The target was a bacterial Post-SET domain-containing protein: MDSEVRFIYLEVFLVLYPSLFGSDPLFPSALDFEVRAKDETAGSGVFTFRSWQQGEVLARMSGHVIDEVRQHTLQISPDQHNFDPYFSGYFLHSCEPNISLDMNTMLVTALSDIPSHSWLYMDYAETEDYLFKSFPCGCATPSCRGWVYGRLQQPEAELSAEQAGYAGMLGDRS

The starting design was an 80-residue minibinder: VDEDDDEVRELLANGGNRYTDAQLDRMLKRFIKQYLKRQAEFLRFQGKSDAEVRRQTEELRRFLDANLDDMFEMFRDMMN

All structures and outcomes here come from comparing computer predictions, and none was measured.

The first variant tried Phe31→Gln, Phe42→Leu and Phe45→Ala in the binder's second helix, and predicted binding dropped sharply. Phe31 had rested against the target's Phe13, Leu14, Ala30 and Leu31, while Phe42 and Phe45 covered a patch around target His64. The variant could not be placed reliably. Losing so much aromatic surface probably hurt, though no single change could be blamed. The starting design remained the current lead.

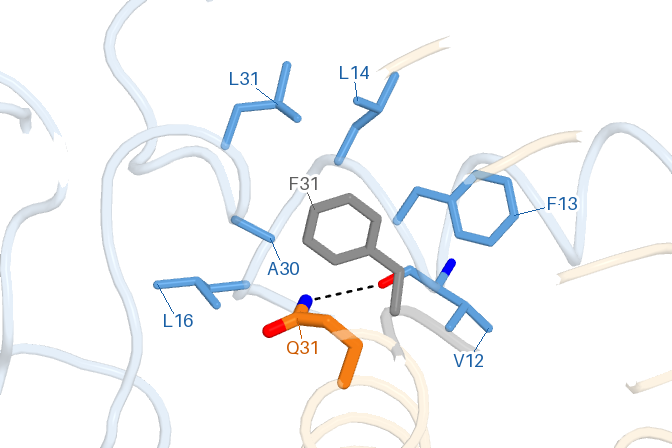
Phe31→Gln near target Phe13, Leu14, Ala30 and Leu31, with the old side chain gray, the new one orange and the target's residues blue. These views use one predicted model apiece and draw its polar contacts as dashes; the text follows the consensus of the predictions, so the two can differ.

Following Met78→Leu in the third helix, the modelled complex showed severely impaired binding. Methionine had touched the target's Leu10 and Leu14, and with leucine no dependable arrangement emerged. Both are hydrophobic, so methionine's reach and flexibility may have been what mattered.

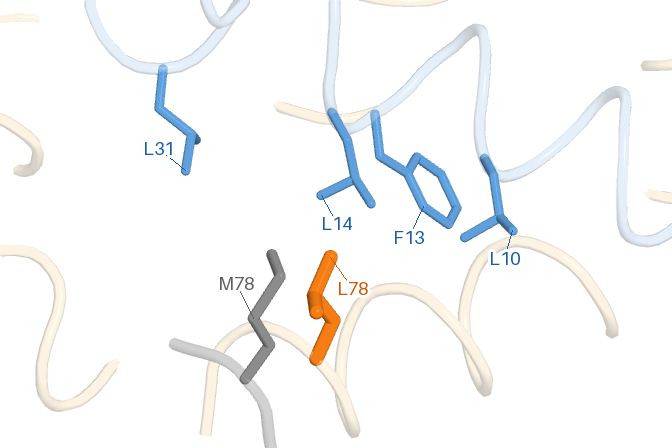
Met78→Leu beside target Leu10, Phe13, Leu14 and Leu31.

The predicted outcome of Phe45→Val alone was a much less stable complex. The ring had lain against target His64 and Phe83, and without it the binder's position became uncertain. Valine was probably too short to cover that surface.

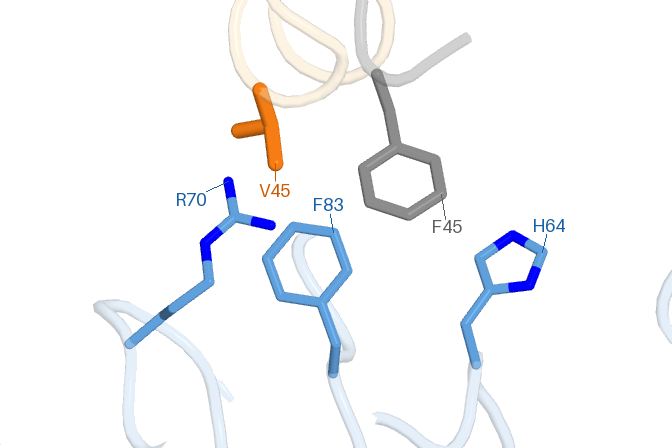
Phe45→Val with target His64, Arg70 and Phe83.

With Phe31→Tyr and Phe75→Ile in place, computed binding was far weaker than for the current lead. Phe31 had occupied a nonpolar patch, whereas Phe75 only grazed target Leu10. Burying tyrosine's hydroxyl could have been costly, but with paired changes and no trustworthy structure, the cause stayed open.

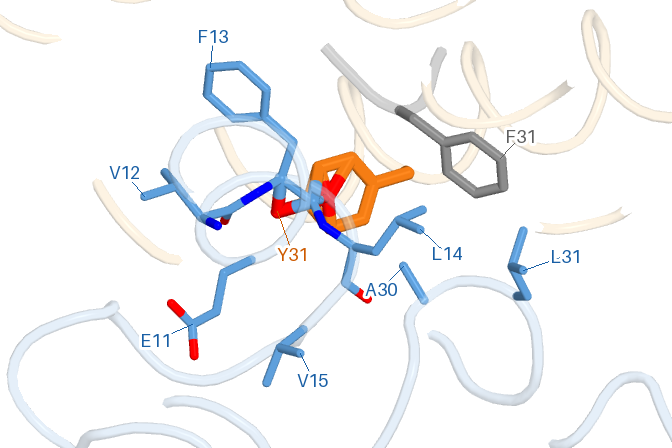
Phe31→Tyr among target Phe13, Leu14, Ala30 and Leu31.

All told, the Met71→Leu and Met74→Gln variant was predicted to bind more strongly. In the third helix, position 71 traded its contact with target Phe13 for a light touch on Tyr9. Position 74 went from skimming target Phe7 and Leu10 to sitting against Arg6 and Leu10. A polar amide may suit a spot beside arginine, although neither change was tested alone. Both were carried into the current lead.

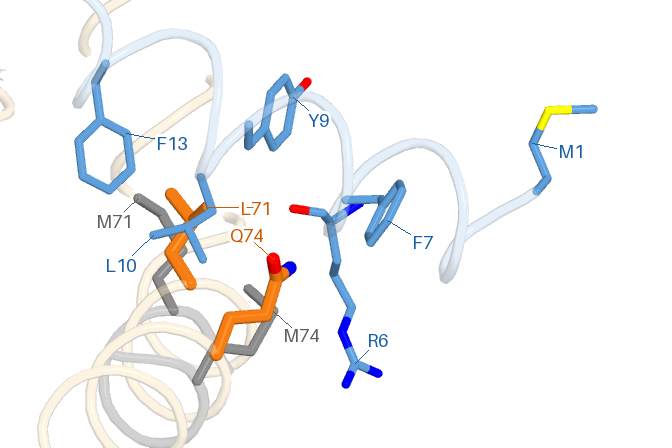
Met74→Gln and Met71→Leu near target Arg6, Phe7, Tyr9, Leu10 and Phe13.

Next came Ala13→Gly, Phe31→Tyr and Tyr35→Asp, and binding fell steeply in the model. Gly13 lost alanine's contact with target His117, and Tyr31 no longer met target Phe13. Asp35 kept its own contact with Phe13 and added hydrogen bonds to target Ser19, evidently without making up the difference. Tyrosine at 31 was again a suspect, as was glycine, which tends to loosen helices.

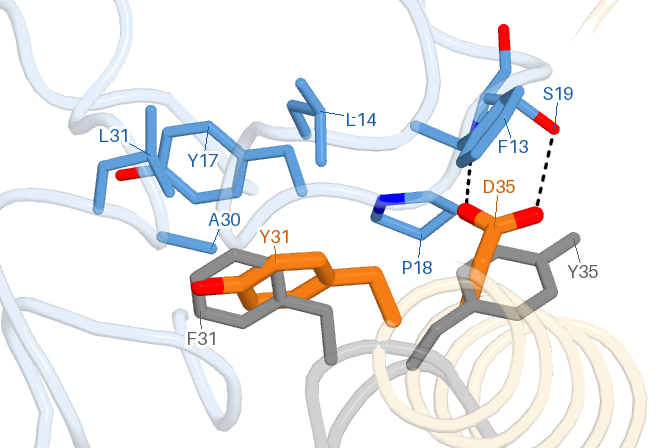
Phe31→Tyr and Tyr35→Asp with target Phe13, Leu14, Ser19, Ala30 and Leu31.

Following Gln34→Glu in the binder's second helix, the complex showed poorer predicted binding. The glutamine had hydrogen-bonded to the target's own Glu34, while its replacement made no lasting contact. The likely reason was that a hydrogen-bond donor had become a negative charge facing another.

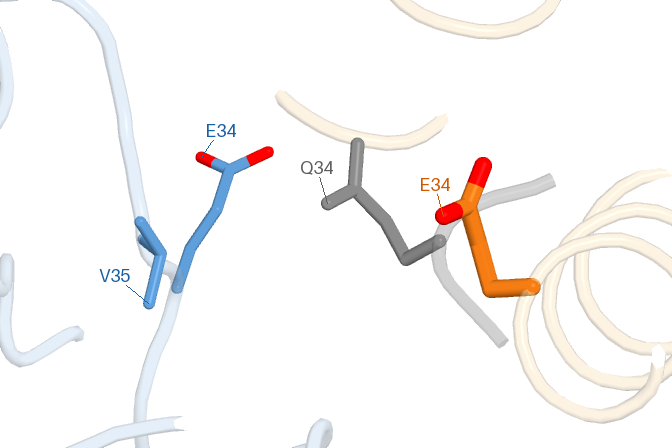
The binder's Gln34→Glu opposite target Glu34 and Val35.

The computed outcome of Glu73→Gln was a complex about as stable as before. This third-helix glutamate had only brushed target Arg6, and glutamine found no regular partner, suggesting that the charge contributed little. The change was not kept.

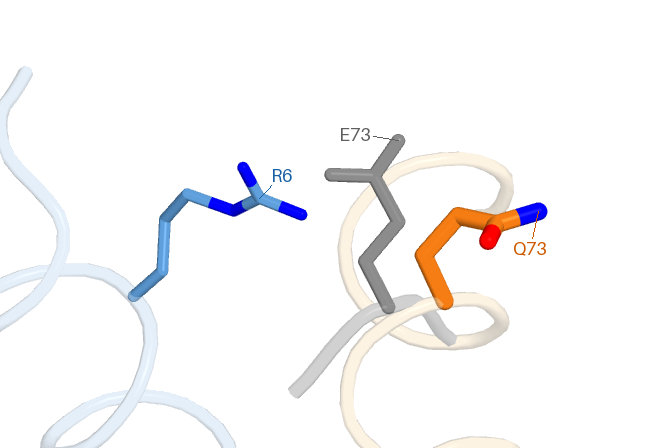
Glu73→Gln near target Arg6.

With Arg9→Pro, Arg38→Lys and Glu41→Met in place, binding was expected to be weaker than for the current lead. Proline, a poor fit for most helical positions, gave up the first helix's contact with target Arg36. Arg38 had hydrogen-bonded to the target backbone at Phe13 and Leu16, whereas lysine bonded at Val15 and Tyr17. Met41 held on to target Pro85 but lost Tyr86. Any of these shifts could have contributed.

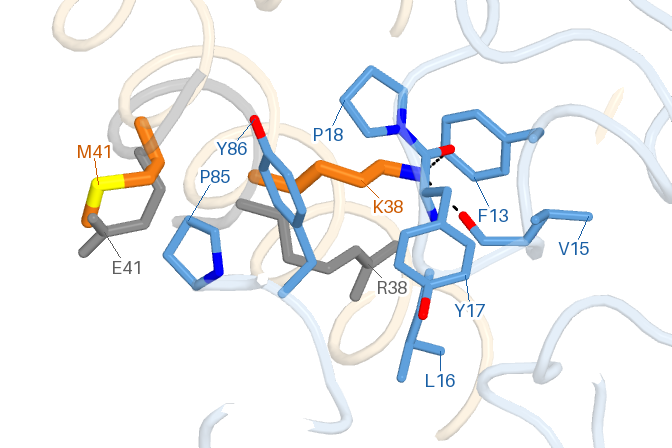
Arg38→Lys and Glu41→Met with target Phe13, Val15, Leu16, Tyr17, Pro85 and Tyr86.

Overall, the Leu64→Gln variant bound more weakly in the prediction. This third-helix position moved from target Tyr9 to Phe13, while the binder's Leu28 and Phe31 both lost touch with that same Phe13. A polar side chain may have disturbed the hydrophobic cluster around the ring.

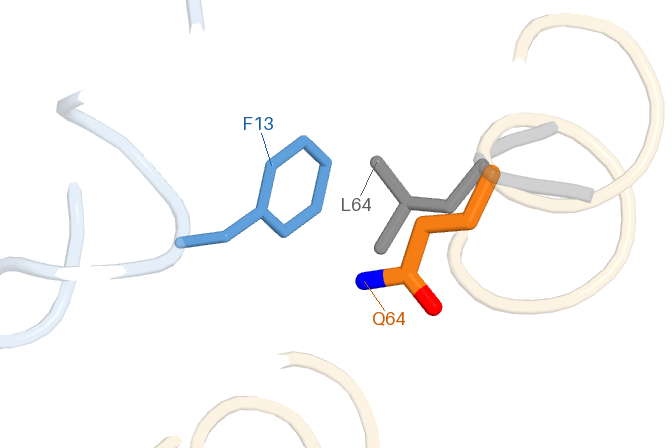
Leu64→Gln beside target Phe13, with the old binder laid onto the new pose.

Another variant tried Phe31→Leu, Glu41→Asp and Asp70→Gln, and modelled binding declined. The binder's new Leu31 still reached target Ala30 and Leu31, but not Phe13 or Leu14. The shorter Asp41 left target Pro85 and Tyr86 for a faint contact with Tyr90, and position 70 switched from target Arg6 to Phe7. Lost reach at 31 and 41 was a plausible cause, though the effects could not be separated.

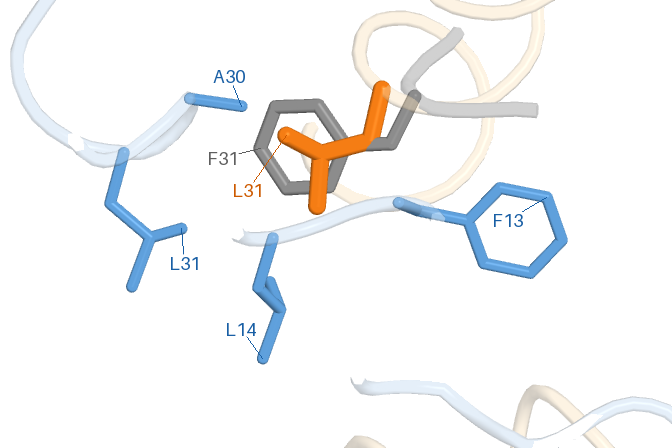
Phe31→Leu against target Phe13, Leu14, Ala30 and Leu31.

Following Phe45→Tyr, Gln74→Glu and Met78→Leu, the predicted complex showed impaired binding. Tyr45 lay on target Pro85, away from the His64, Ile66 and Phe83 patch that phenylalanine had covered. Glu74 lost target Arg6 despite their opposite charges. Leu78 retained target Leu10 but not Leu14 or Leu31, which fitted the idea that this position needed methionine's length.

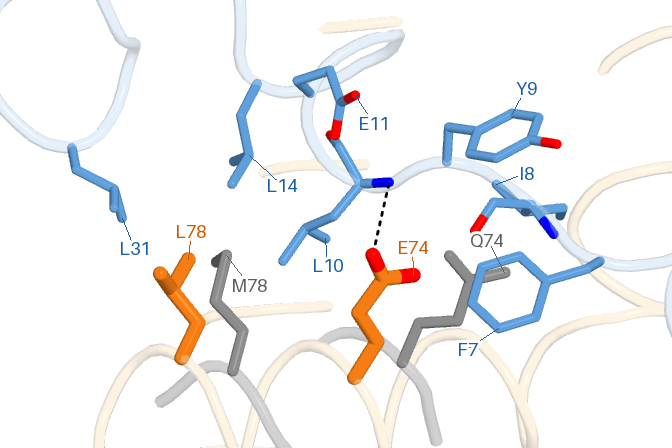
Gln74→Glu and Met78→Leu near target Ile8, Leu10, Leu14 and Leu31.

The modelled result of Phe45→Leu was a strongly destabilized complex. Leucine touched target Tyr86 instead of His64, Ile66 and Phe83, and the binder's Arg38 and Glu41 both came away from Tyr86. Together with the valine result, this suggested that a hydrophobic side chain was not enough without the broad, flat ring.

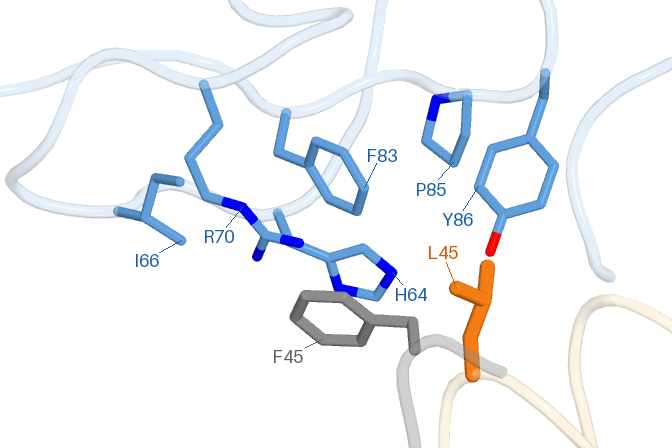
Phe45→Leu with target His64, Ile66, Phe83 and Tyr86.

With Phe75→Leu in place, predicted binding was stronger than for the current lead. Both side chains contacted target Leu10, but now the binder's Leu71 also reached it, and Gln74 hydrogen-bonded to the backbone of target Ile8. The smaller residue may have let the third helix settle more snugly. The earlier isoleucine here was no fair comparison, having come with Phe31→Tyr. Leu75 joined the current lead.

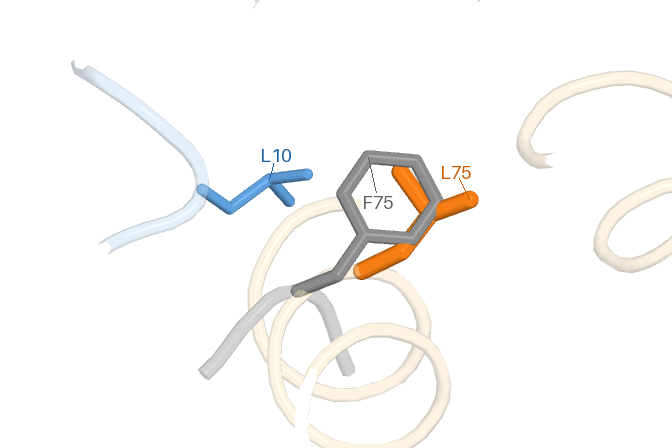
Phe75→Leu beside target Leu10.

Taken together, Arg30→Phe, Ile32→Ser and Gln39→Met gave a variant computed to bind more tightly. Phe30 lay against target Glu34 and Phe49, as arginine had, perhaps offering Phe49 a better-matched surface. Positions 32 and 39 had lacked steady contacts; now Ser32 met target Phe13 and Met39 just reached target Met1. The binder's Arg9 also gained a salt bridge to target Glu34 and contact with Phe49, though it came close to the positively charged Arg36. Credit could not be divided, and all three changes were carried forward.

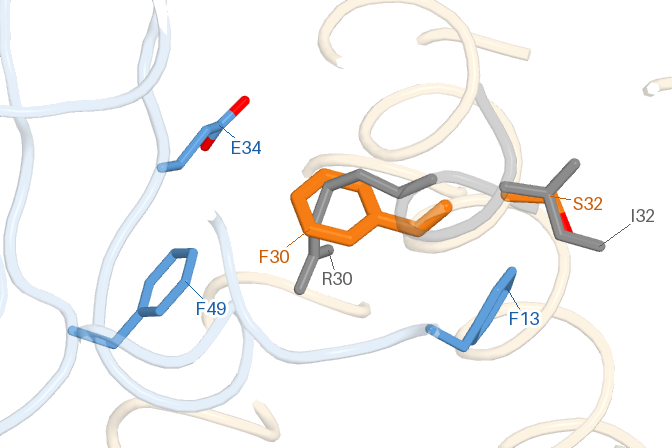
Arg30→Phe and Ile32→Ser with target Phe13, Glu34 and Phe49.

When Leu12→Trp and Phe30→His were tried, predicted binding plunged. Leu12 had nestled against target Leu31 and Phe49; tryptophan kept Phe49 but exchanged the Leu31 packing for a backbone hydrogen bond. His30 lost target Phe49 and scarcely met Glu34, and the binder's Ala13 parted from target His117. Crowding by tryptophan, the more polar ring at 30, or both may have been responsible. Neither change was kept.

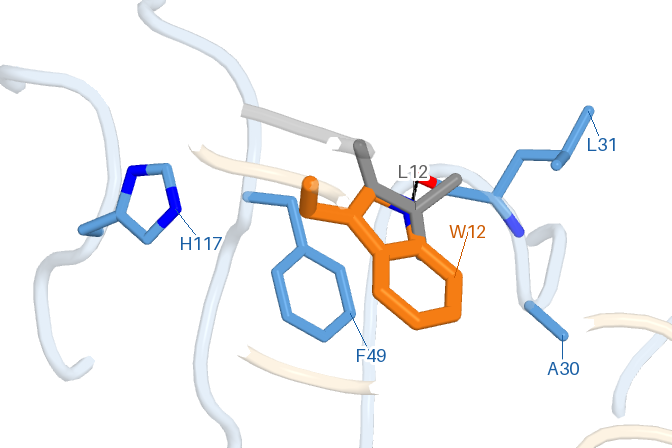
Leu12→Trp near target Ala30, Leu31, Phe49 and His117.

The best design overall combined Arg30→Phe, Ile32→Ser, Gln39→Met, Met71→Leu, Met74→Gln and Phe75→Leu. Its interface was modelled with confidence, and its predicted binding was far better than the starting design's.

Its sequence was: VDEDDDEVRELLANGGNRYTDAQLDRMLKFFSKQYLKRMAEFLRFQGKSDAEVRRQTEELRRFLDANLDDLFEQLRDMMN

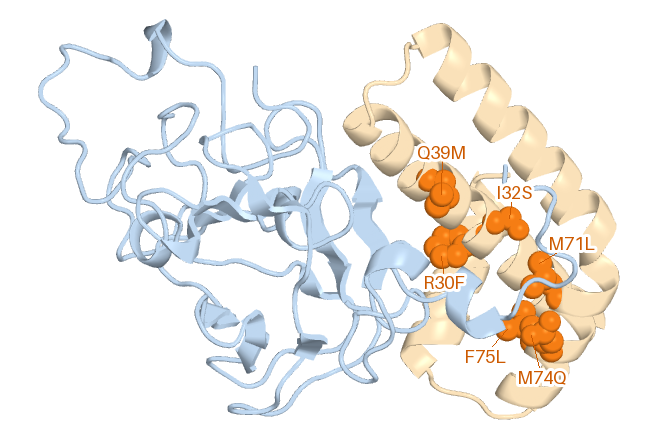
The whole final complex, with the target pale blue, the binder pale orange and the side chains that differ from the start as orange spheres.

Against this target, the predictions favored a largely hydrophobic face with closely fitted side chains. On the binder's second helix, that meant phenylalanine at 45 against target His64, Ile66 and Phe83, the best-supported preference. Phenylalanine also appeared to suit 31, on the target's Phe13, Leu14, Ala30 and Leu31, and 42, near target Pro18 and Tyr86, though these were only changed in combinations. On the third helix, single changes supported a long, flexible methionine at 78 and leucines at 64 and 75, around target Leu10, Phe13 and Leu14. Grouped changes pointed more tentatively to Leu71, and to Leu12 and Phe30 beside target Phe49.

The favored designs also placed hydrogen-bond donors opposite acceptors: Arg38 and Gln74 on the target's backbone, and Arg9 and Gln34 toward target Glu34. The predictions argued against shrinking the rings at binder positions 31 and 45, shortening 78, making 64 polar or putting an acid at 34. With less certainty, they also disfavored tyrosine at 31 or 45 and a bulky ring at 12. New hydrogen bonds did not rescue variants that lost hydrophobic packing along the way.